Engineer: The target is an HK97 gp10 family phage protein from Negativicutes.

Target sequence: MGLEFSGLDALIQRLDEAEKKLPGARDNFLSQEAELVRGDAAELTPVDTGNLKIGWKKTGPNNGRIAIYNNVEYAAPVEFGHRLKNRKTKKWVTTGNGKIRFVPGRHMLRDAMQQRQDSFAEDAEDILKGLMP

Starting binder: MSEEEREARAKHRKKKRKIQIKLDRLKATALRDQELIAVTGIPDDDPDNMSIEEWDRQWRENQRKNRAKILAPFDAVEEKVLAAVEEEEEAVE

Co-folded model of the target and the binder:
């Protein structure tokens, strides 16, 4: 049995079906990836930070975008690093050579996002294979 | 060339164009920017701080690097679809 002339109309119909399914599949995929990042950021956040560890959240998908965020007041200094202040004098702590001492960031969100970079394209590829004729 | 042949070729070209447009749309939808961004509630004034814009830039650069993996299933199917189009052209001729 050779190839039937299914015609270009059948190919057009299958491509139409893929076009209808792809946006929803993409949004679901992004939501799953965002939850993995949110959970990994929380896992990488020091246990003794309390509210910071439980403060990692994500938005829903919006035009192919999901934000992962933490609105706890000290999230940015812990993530990115900060200058150290002497609690008694209210002055910046300095090193022995006079430079302001910098506490390196913990980079919980950055590291969680980087952990996904290697897997992200493979996981997207799997979704796309499932939608194609 | 007869009028029937002329009309058949025009109809076929319209369908080929429509197929290519749909393939292009699928690729564009698959490659739509996936942005995972960090948003904190407090601006950081430390001079060594990485901005939210820099995080978005690094993420987008990595996605651009991985573009070929995202497109591989589409390229394989595109070859199959275009081969089917060519086969139908041979049958019409």
């Amino acid at each position: 049995m050779g190839l039937e002339f299914s015609g270009l109309d059948a190919l057009i119909q299958r491509l139409d079906e893929a076009e209808k399914k792809l946006p929803g599949a993409r949004d679901n995929f992004l939501s799953q990836e965002a939850e993995l990042v949110r959970g990994d950021a929380a896992e990488l956040t020091p246990v003794d930070t309390g509210n910071l560890k439980i403060g990692w959240k994500k938005t829903g998908p919006n035009n192919g975008r999901i934000a992962i965020y933490n609105n706890v007041e000290y999230a940015a200094p812990v993530e990115f690093g900060h200058r150290l202040k002497n609690r008694k004098t209210k002055k910046w702590v300095t090193t022995g050579n006079g430079k302001i001492r910098f506490v390196p960031g913990r980079h919980m969100l950055r590291d969680a996002m980087q952990q996904r970079q290697d897997s992200f394209a493979e996981d997207a590829e799997d979704i796309l294979k499932g939608l194609m004729p | 060339m007869s009028e029937e042949e002329r009309e058949a070729r025009a109809k076929h070209r319209k369908k080929k164009r429509k197929i290519q447009i749909k393939l292009d749309r699928l690729k564009a939808t698959a490659l739509r920017d996936q942005e995972l961004i960090a948003v904190t509630g407090i601006p950081d004034d430390d001079p060594d701080n990485m901005s939210i814009e820099e995080w978005d830039r690094q993420w987008r650069e990595n996605q651009r690097k991985n573009r070929a993996k995202i497109l591989a299933p589409f390229d394989a199917v595109e070859e199959k679809v275009l081969a089917a189009v060519e086969e139908e052209e041979e049958a019409v001729e």

Analyst: All structures and binding effects here are computed predictions, not measurements.

Engineer: Binder T29 touches target L22, and binder W59 lies against target M113 and Q117. Explain what T29Q with W59V does to binding.

Analyst: Predicted binding is about unchanged, so the starting binder remains the working design. Q29 still touches target L22, while V59 has no steady partner. The binder shifts, and new contacts elsewhere may offset the loss.

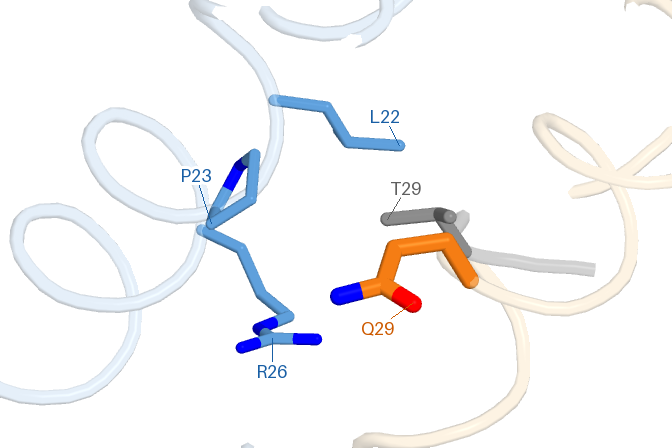
T29Q beside target L22, P23 and R26, with the old side chain gray, the new one orange and target residues blue. These views use one predicted model apiece and draw its polar contacts as dashes; the text follows the consensus of the predictions, so the two can differ.

Engineer: Binder W55 rests on target L109, R110 and M113, and binder I70 on target A121. Is W55F with I70V harmful or helpful?

Analyst: Neither; the pair is predicted to be roughly neutral and isn't kept. The mutant's placement is too uncertain to explain why.

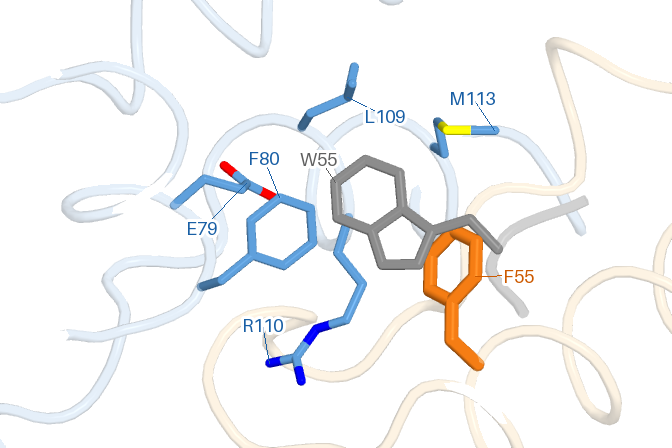
W55F overlaid on the earlier pose, near target L109, R110 and M113.

Engineer: Binder A38 touches target L109, and binder K80 grazes target P133. Is A38D with K80A likely to strengthen binding?

Analyst: No, probably neutral, and neither stays. The binder shifts, and neither new residue holds a steady contact. The contacts don't explain this tolerance.

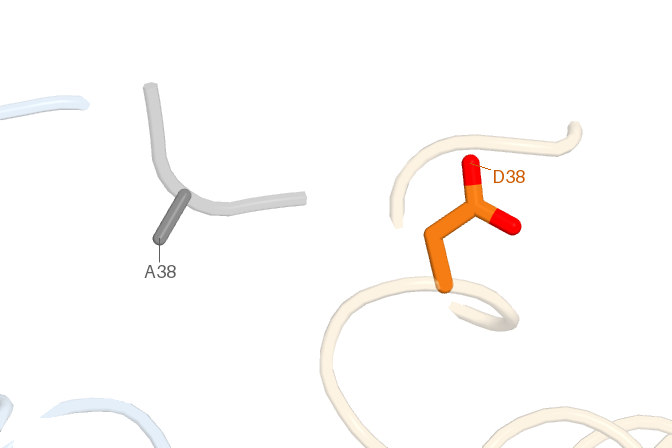
A38D, with the old binder overlaid on the new pose.

Engineer: In the binder's loops, Q34 touches target L30 and F120, while D44 has no steady partner. What do Q34A and D44M do?

Analyst: They leave predicted binding about the same and are set aside. A34 keeps both contacts, suggesting the glutamine's amide adds little. M44 reaches target H82 without evident benefit.

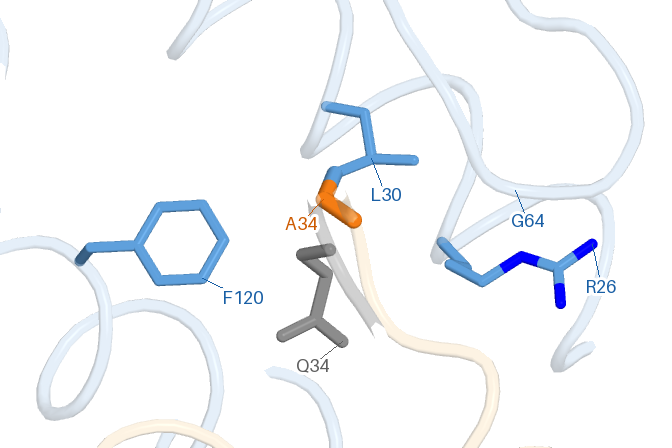
Q34A among target R26, L30, G64 and F120.

Engineer: In the binder's first helix, H12 touches target L8, and L26 meets target A18, E19, L22 and M132. Do H12Y and L26P help or harm?

Analyst: They harm predicted binding and are dropped. No reliable pose emerges. Proline lacks the backbone NH a helix needs, so it is the likelier cause, though H12Y could contribute.

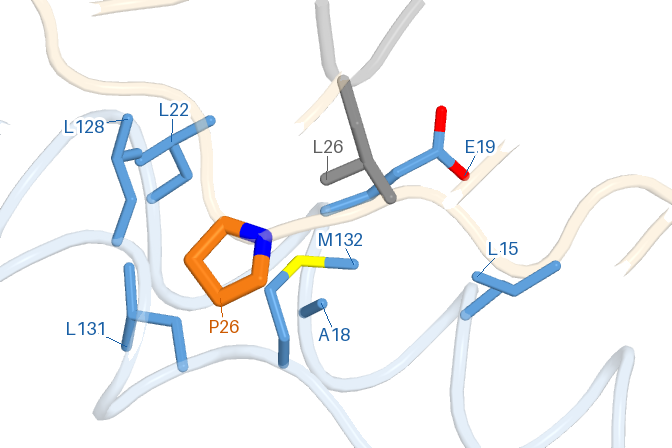
L26P overlaid on the earlier pose, near target A18, E19, L22 and M132.

Engineer: Binder Q34 touches target L30 and F120, binder N49 touches target F80, and binder R60 sits near the similarly charged target R65. Are Q34E, N49K and R60N likely to strengthen binding?

Analyst: No, probably neutral, so none is kept. All three lack steady contacts in a shifted pose. Relief of charge repulsion may balance the lost packing.

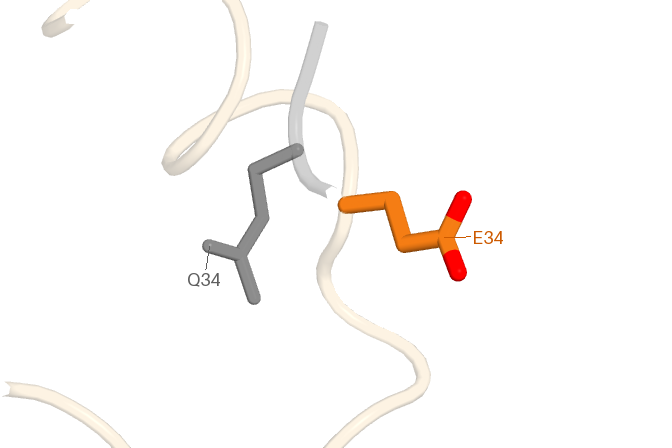
Q34E, with the old binder superimposed on the new pose.

Engineer: Binder L26 lies against target A18, E19, L22 and M132. Binder E88 touches target F5, G7 and L8, hydrogen-bonding to L8's backbone. Explain what L26I with E88Q does.

Analyst: It leaves predicted binding essentially unchanged, and the working design stands. Both changes are conservative, which may explain it, but the pose is uncertain.

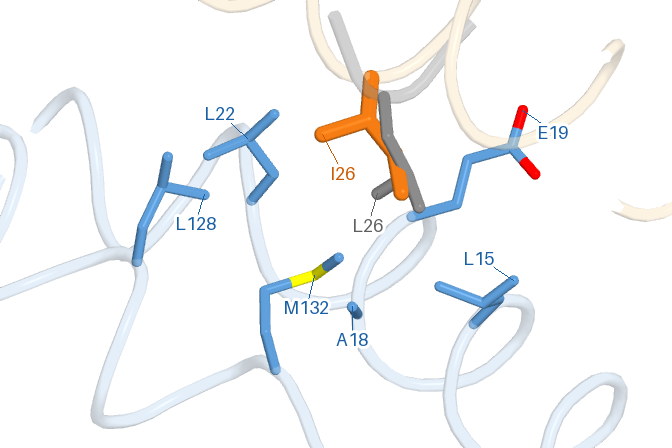
L26I near target A18, E19, L22 and M132.

Engineer: Binder P43 has no steady partner, N49 touches target F80, and E88 touches target F5, G7 and L8. Are P43T, N49D and E88A harmful or helpful?

Analyst: Helpful, by prediction, and this mutant becomes the working design. T43 meets target A76 and F80, D49 forms a salt bridge with target R110, and A88 still touches target L8. A better-anchored loop is a plausible reason, though no single change can be credited.

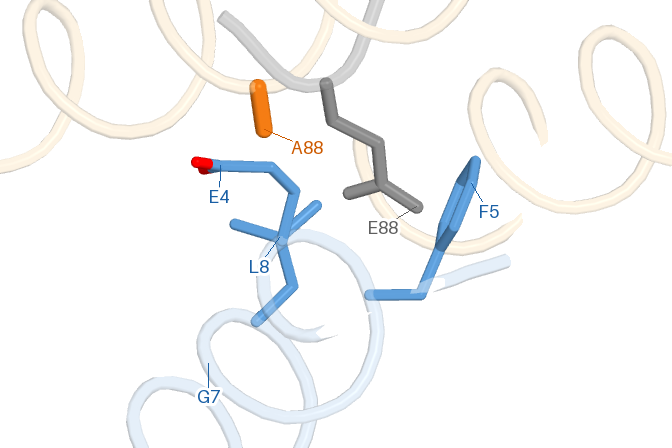
E88A beside target E4, F5, G7 and L8.

Engineer: Binder Q34, just before the strand, now touches target R26. Is Q34F likely to strengthen binding?

Analyst: Yes, the predicted gain is large, and Q34F is carried forward. The ring settles among target L22, R26, F29, F120, A124 and L128, and its backbone hydrogen-bonds to target G64. Binder D33 also gains a salt bridge with target R26. Phenylalanine probably fills a mostly hydrophobic pocket for which alanine is too small and glutamine and glutamate too polar.

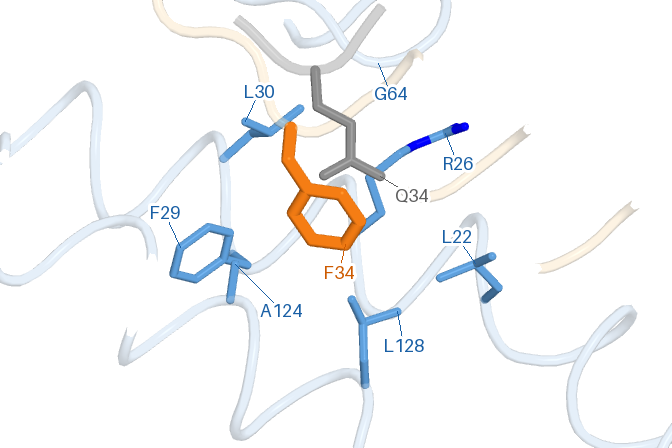
Q34F among target L22, R26, F29, A124 and L128.

Engineer: Binder D33 has that salt bridge and touches target G64. Binder N66 hydrogen-bonds to target Q117's backbone and touches target A121. What do D33L and N66L do?

Analyst: They impair predicted binding and are discarded. L33 only brushes the target, while L66 rests on target F120 and A121. Leucine's side chain makes neither salt bridges nor hydrogen bonds, and its packing apparently doesn't compensate.

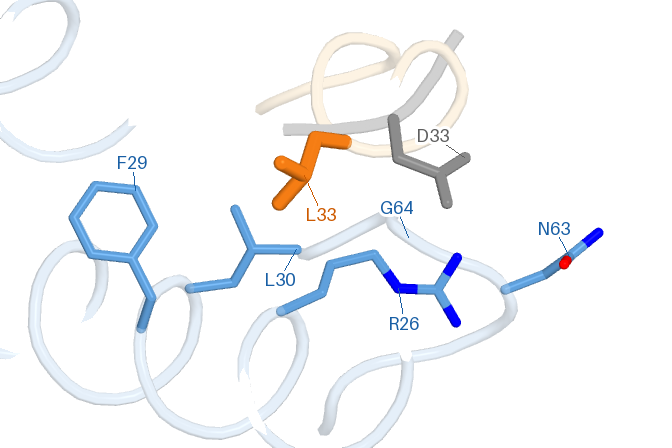
D33L near target R26, L30 and G64.

Engineer: Binder A8 has no steady contact, and W55 now touches only target R110. Is A8K with W55F harmful or helpful?

Analyst: Helpful in the predictions, so both join the working design. K8 just grazes target F5, whereas binder F55 lies against target R110, M113 and Q114. The smaller ring may fit better here, but W55F with I70V is neutral in the starting binder, so its own contribution is uncertain.

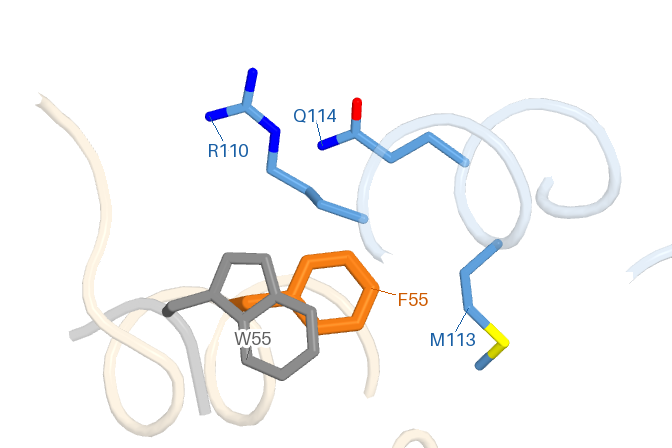
W55F beside target R110, M113 and Q114.

Engineer: Binder L26 touches target A18, E19 and M132. Binder E35 makes backbone hydrogen bonds with target G64 and I66 and a salt bridge with target R65. Are L26M and E35D likely to strengthen binding?

Analyst: Yes, that is the prediction, and both are kept. M26 meets target L15 and E19, while D35 preserves the glutamate's contacts. Flexible methionine may settle more easily, or the shorter acid may hold the salt bridge with less motion; the contacts don't decide it.

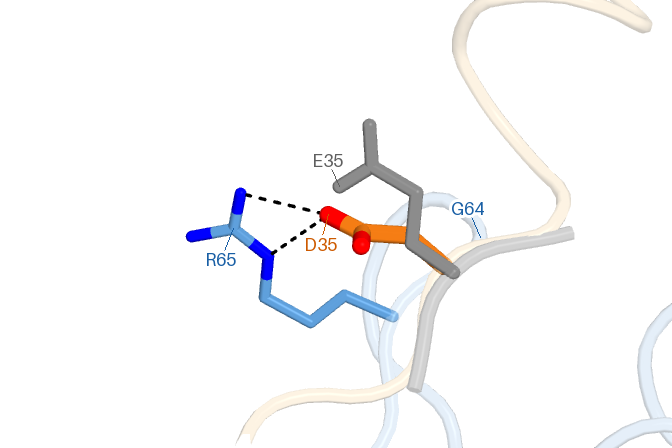
E35D beside target G64 and R65.

Engineer: Binder A38 sits against target L109 and M113, and A72 skims target E125. Explain what A38H with A72L does.

Analyst: It impairs computed binding, so neither stays. H38 keeps alanine's partners, and L72 leans on target E125. Histidine may crowd the strand, but that is tentative: A72L comes with it, and the earlier A38D mutant is neutral, albeit in a shifted pose.

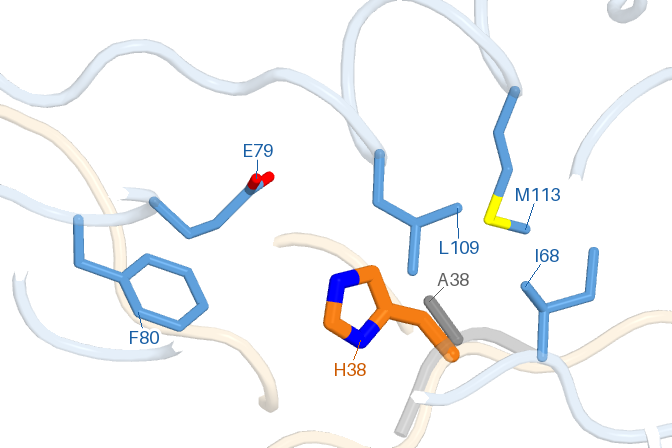
A38H among target I68, F80, L109 and M113.

Engineer: Binder I37 touches target R65 and A67, and its backbone pairs with target I66 and I68. Is I37D harmful or helpful?

Analyst: Harmful, as modelled, and isoleucine stays. D37 loses the pairing and only brushes target M113, while binder D35 loses its salt bridge. Branched isoleucine favors strands and aspartate does so poorly, which probably loosens this segment.

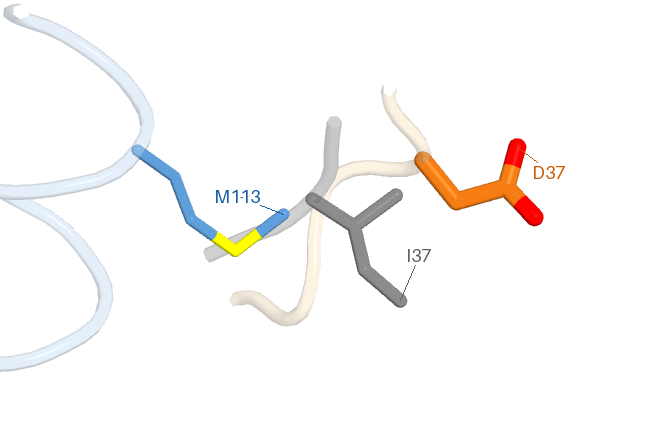
I37D near target M113, with the old binder overlaid on the new pose.

Engineer: Binder D35 engages target G64, R65 and I66, and V77 touches target M132 and P133. Is D35E with V77E likely to strengthen binding?

Analyst: No, it is predicted to weaken binding greatly and is dropped. E35 keeps the same contacts, but E77 retains only target M132, and binder K80 loses target L11. A charge against that nonpolar patch is probably costly, though D35E may share the blame.

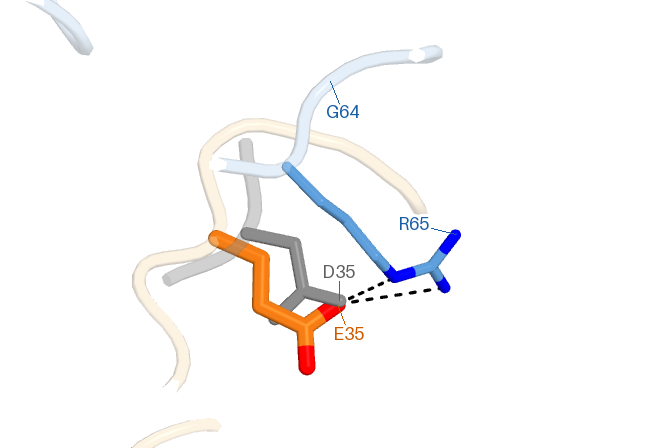
D35E beside target G64 and R65.

Engineer: Binder D35 has those same partners, and W59 covers target M113 and Q117. What does D35E with W59L do?

Analyst: It impairs predicted binding, and the working design stands. E35 again keeps its contacts, while L59 hardly reaches target M113. Losing the ring may matter, but the earlier W59V mutant is neutral, so the longer acid is also suspect.

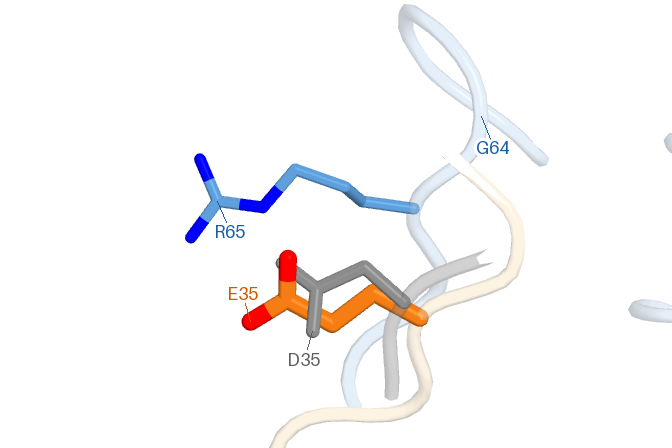
D35E in this mutant, with target G64 and R65.

Engineer: Binder D35 still pairs with target G64 and I66 and bridges to target R65. Is D35N alone harmful or helpful?

Analyst: Harmful, by prediction, so aspartate stays. N35 loses the salt bridge and backbone pairing, merely grazing target L30 and F120. Asparagine is nearly the same size, suggesting that the charge helps hold the strand in place.

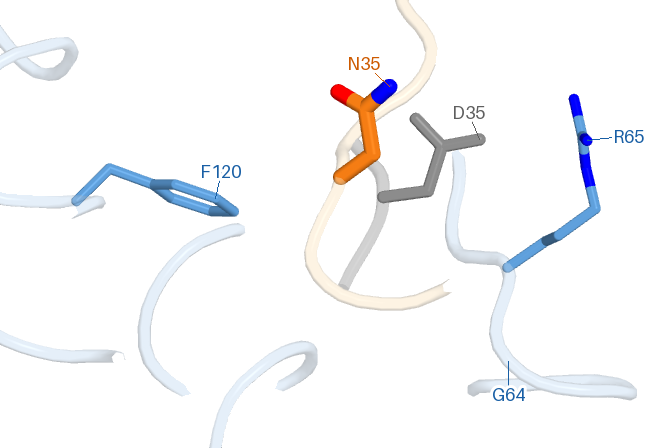
D35N with target G64, R65 and F120.

Engineer: Which design is best overall?

Analyst: The one carrying A8K, L26M, Q34F, E35D, P43T, N49D, W55F and E88A. It is predicted to bind far better than the start, with a confidently modelled interface.

Final binder: MSEEEREKRAKHRKKKRKIQIKLDRMKATALRDFDLIAVTGITDDDPDDMSIEEFDRQWRENQRKNRAKILAPFDAVEEKVLAAVEEAEEAVE

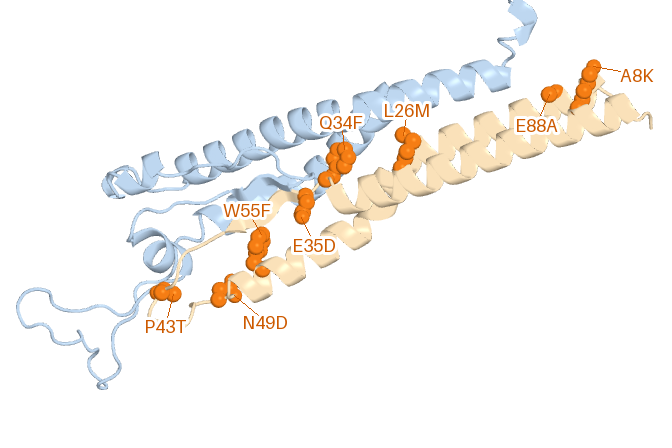
The final complex, with the target pale blue, the binder pale orange and changed side chains as orange spheres.

Engineer: What does this target want from a binder?

Analyst: The predictions favor a binder strand, positions 35 to 39, paired with the backbone of target G64, I66 and I68. It does best with an acid at 35, probably aspartate, facing target R65, and a strand-forming hydrophobic residue at 37. The clearest gain is phenylalanine at binder position 34, reaching target F29, A124 and L128.

Support elsewhere comes from combined changes and is less certain. The favored binder has acids at 33 and 49 facing target R26 and R110, alanine at 38, and nonpolar side chains at 26, 55 and 77 against target L15, M113 and M132 respectively.

The predictions argue against removing the binder's charge at 35 or putting aspartate at 37 and, more tentatively, against proline in its first helix, leucines at 33 and 66, and an acid at 77.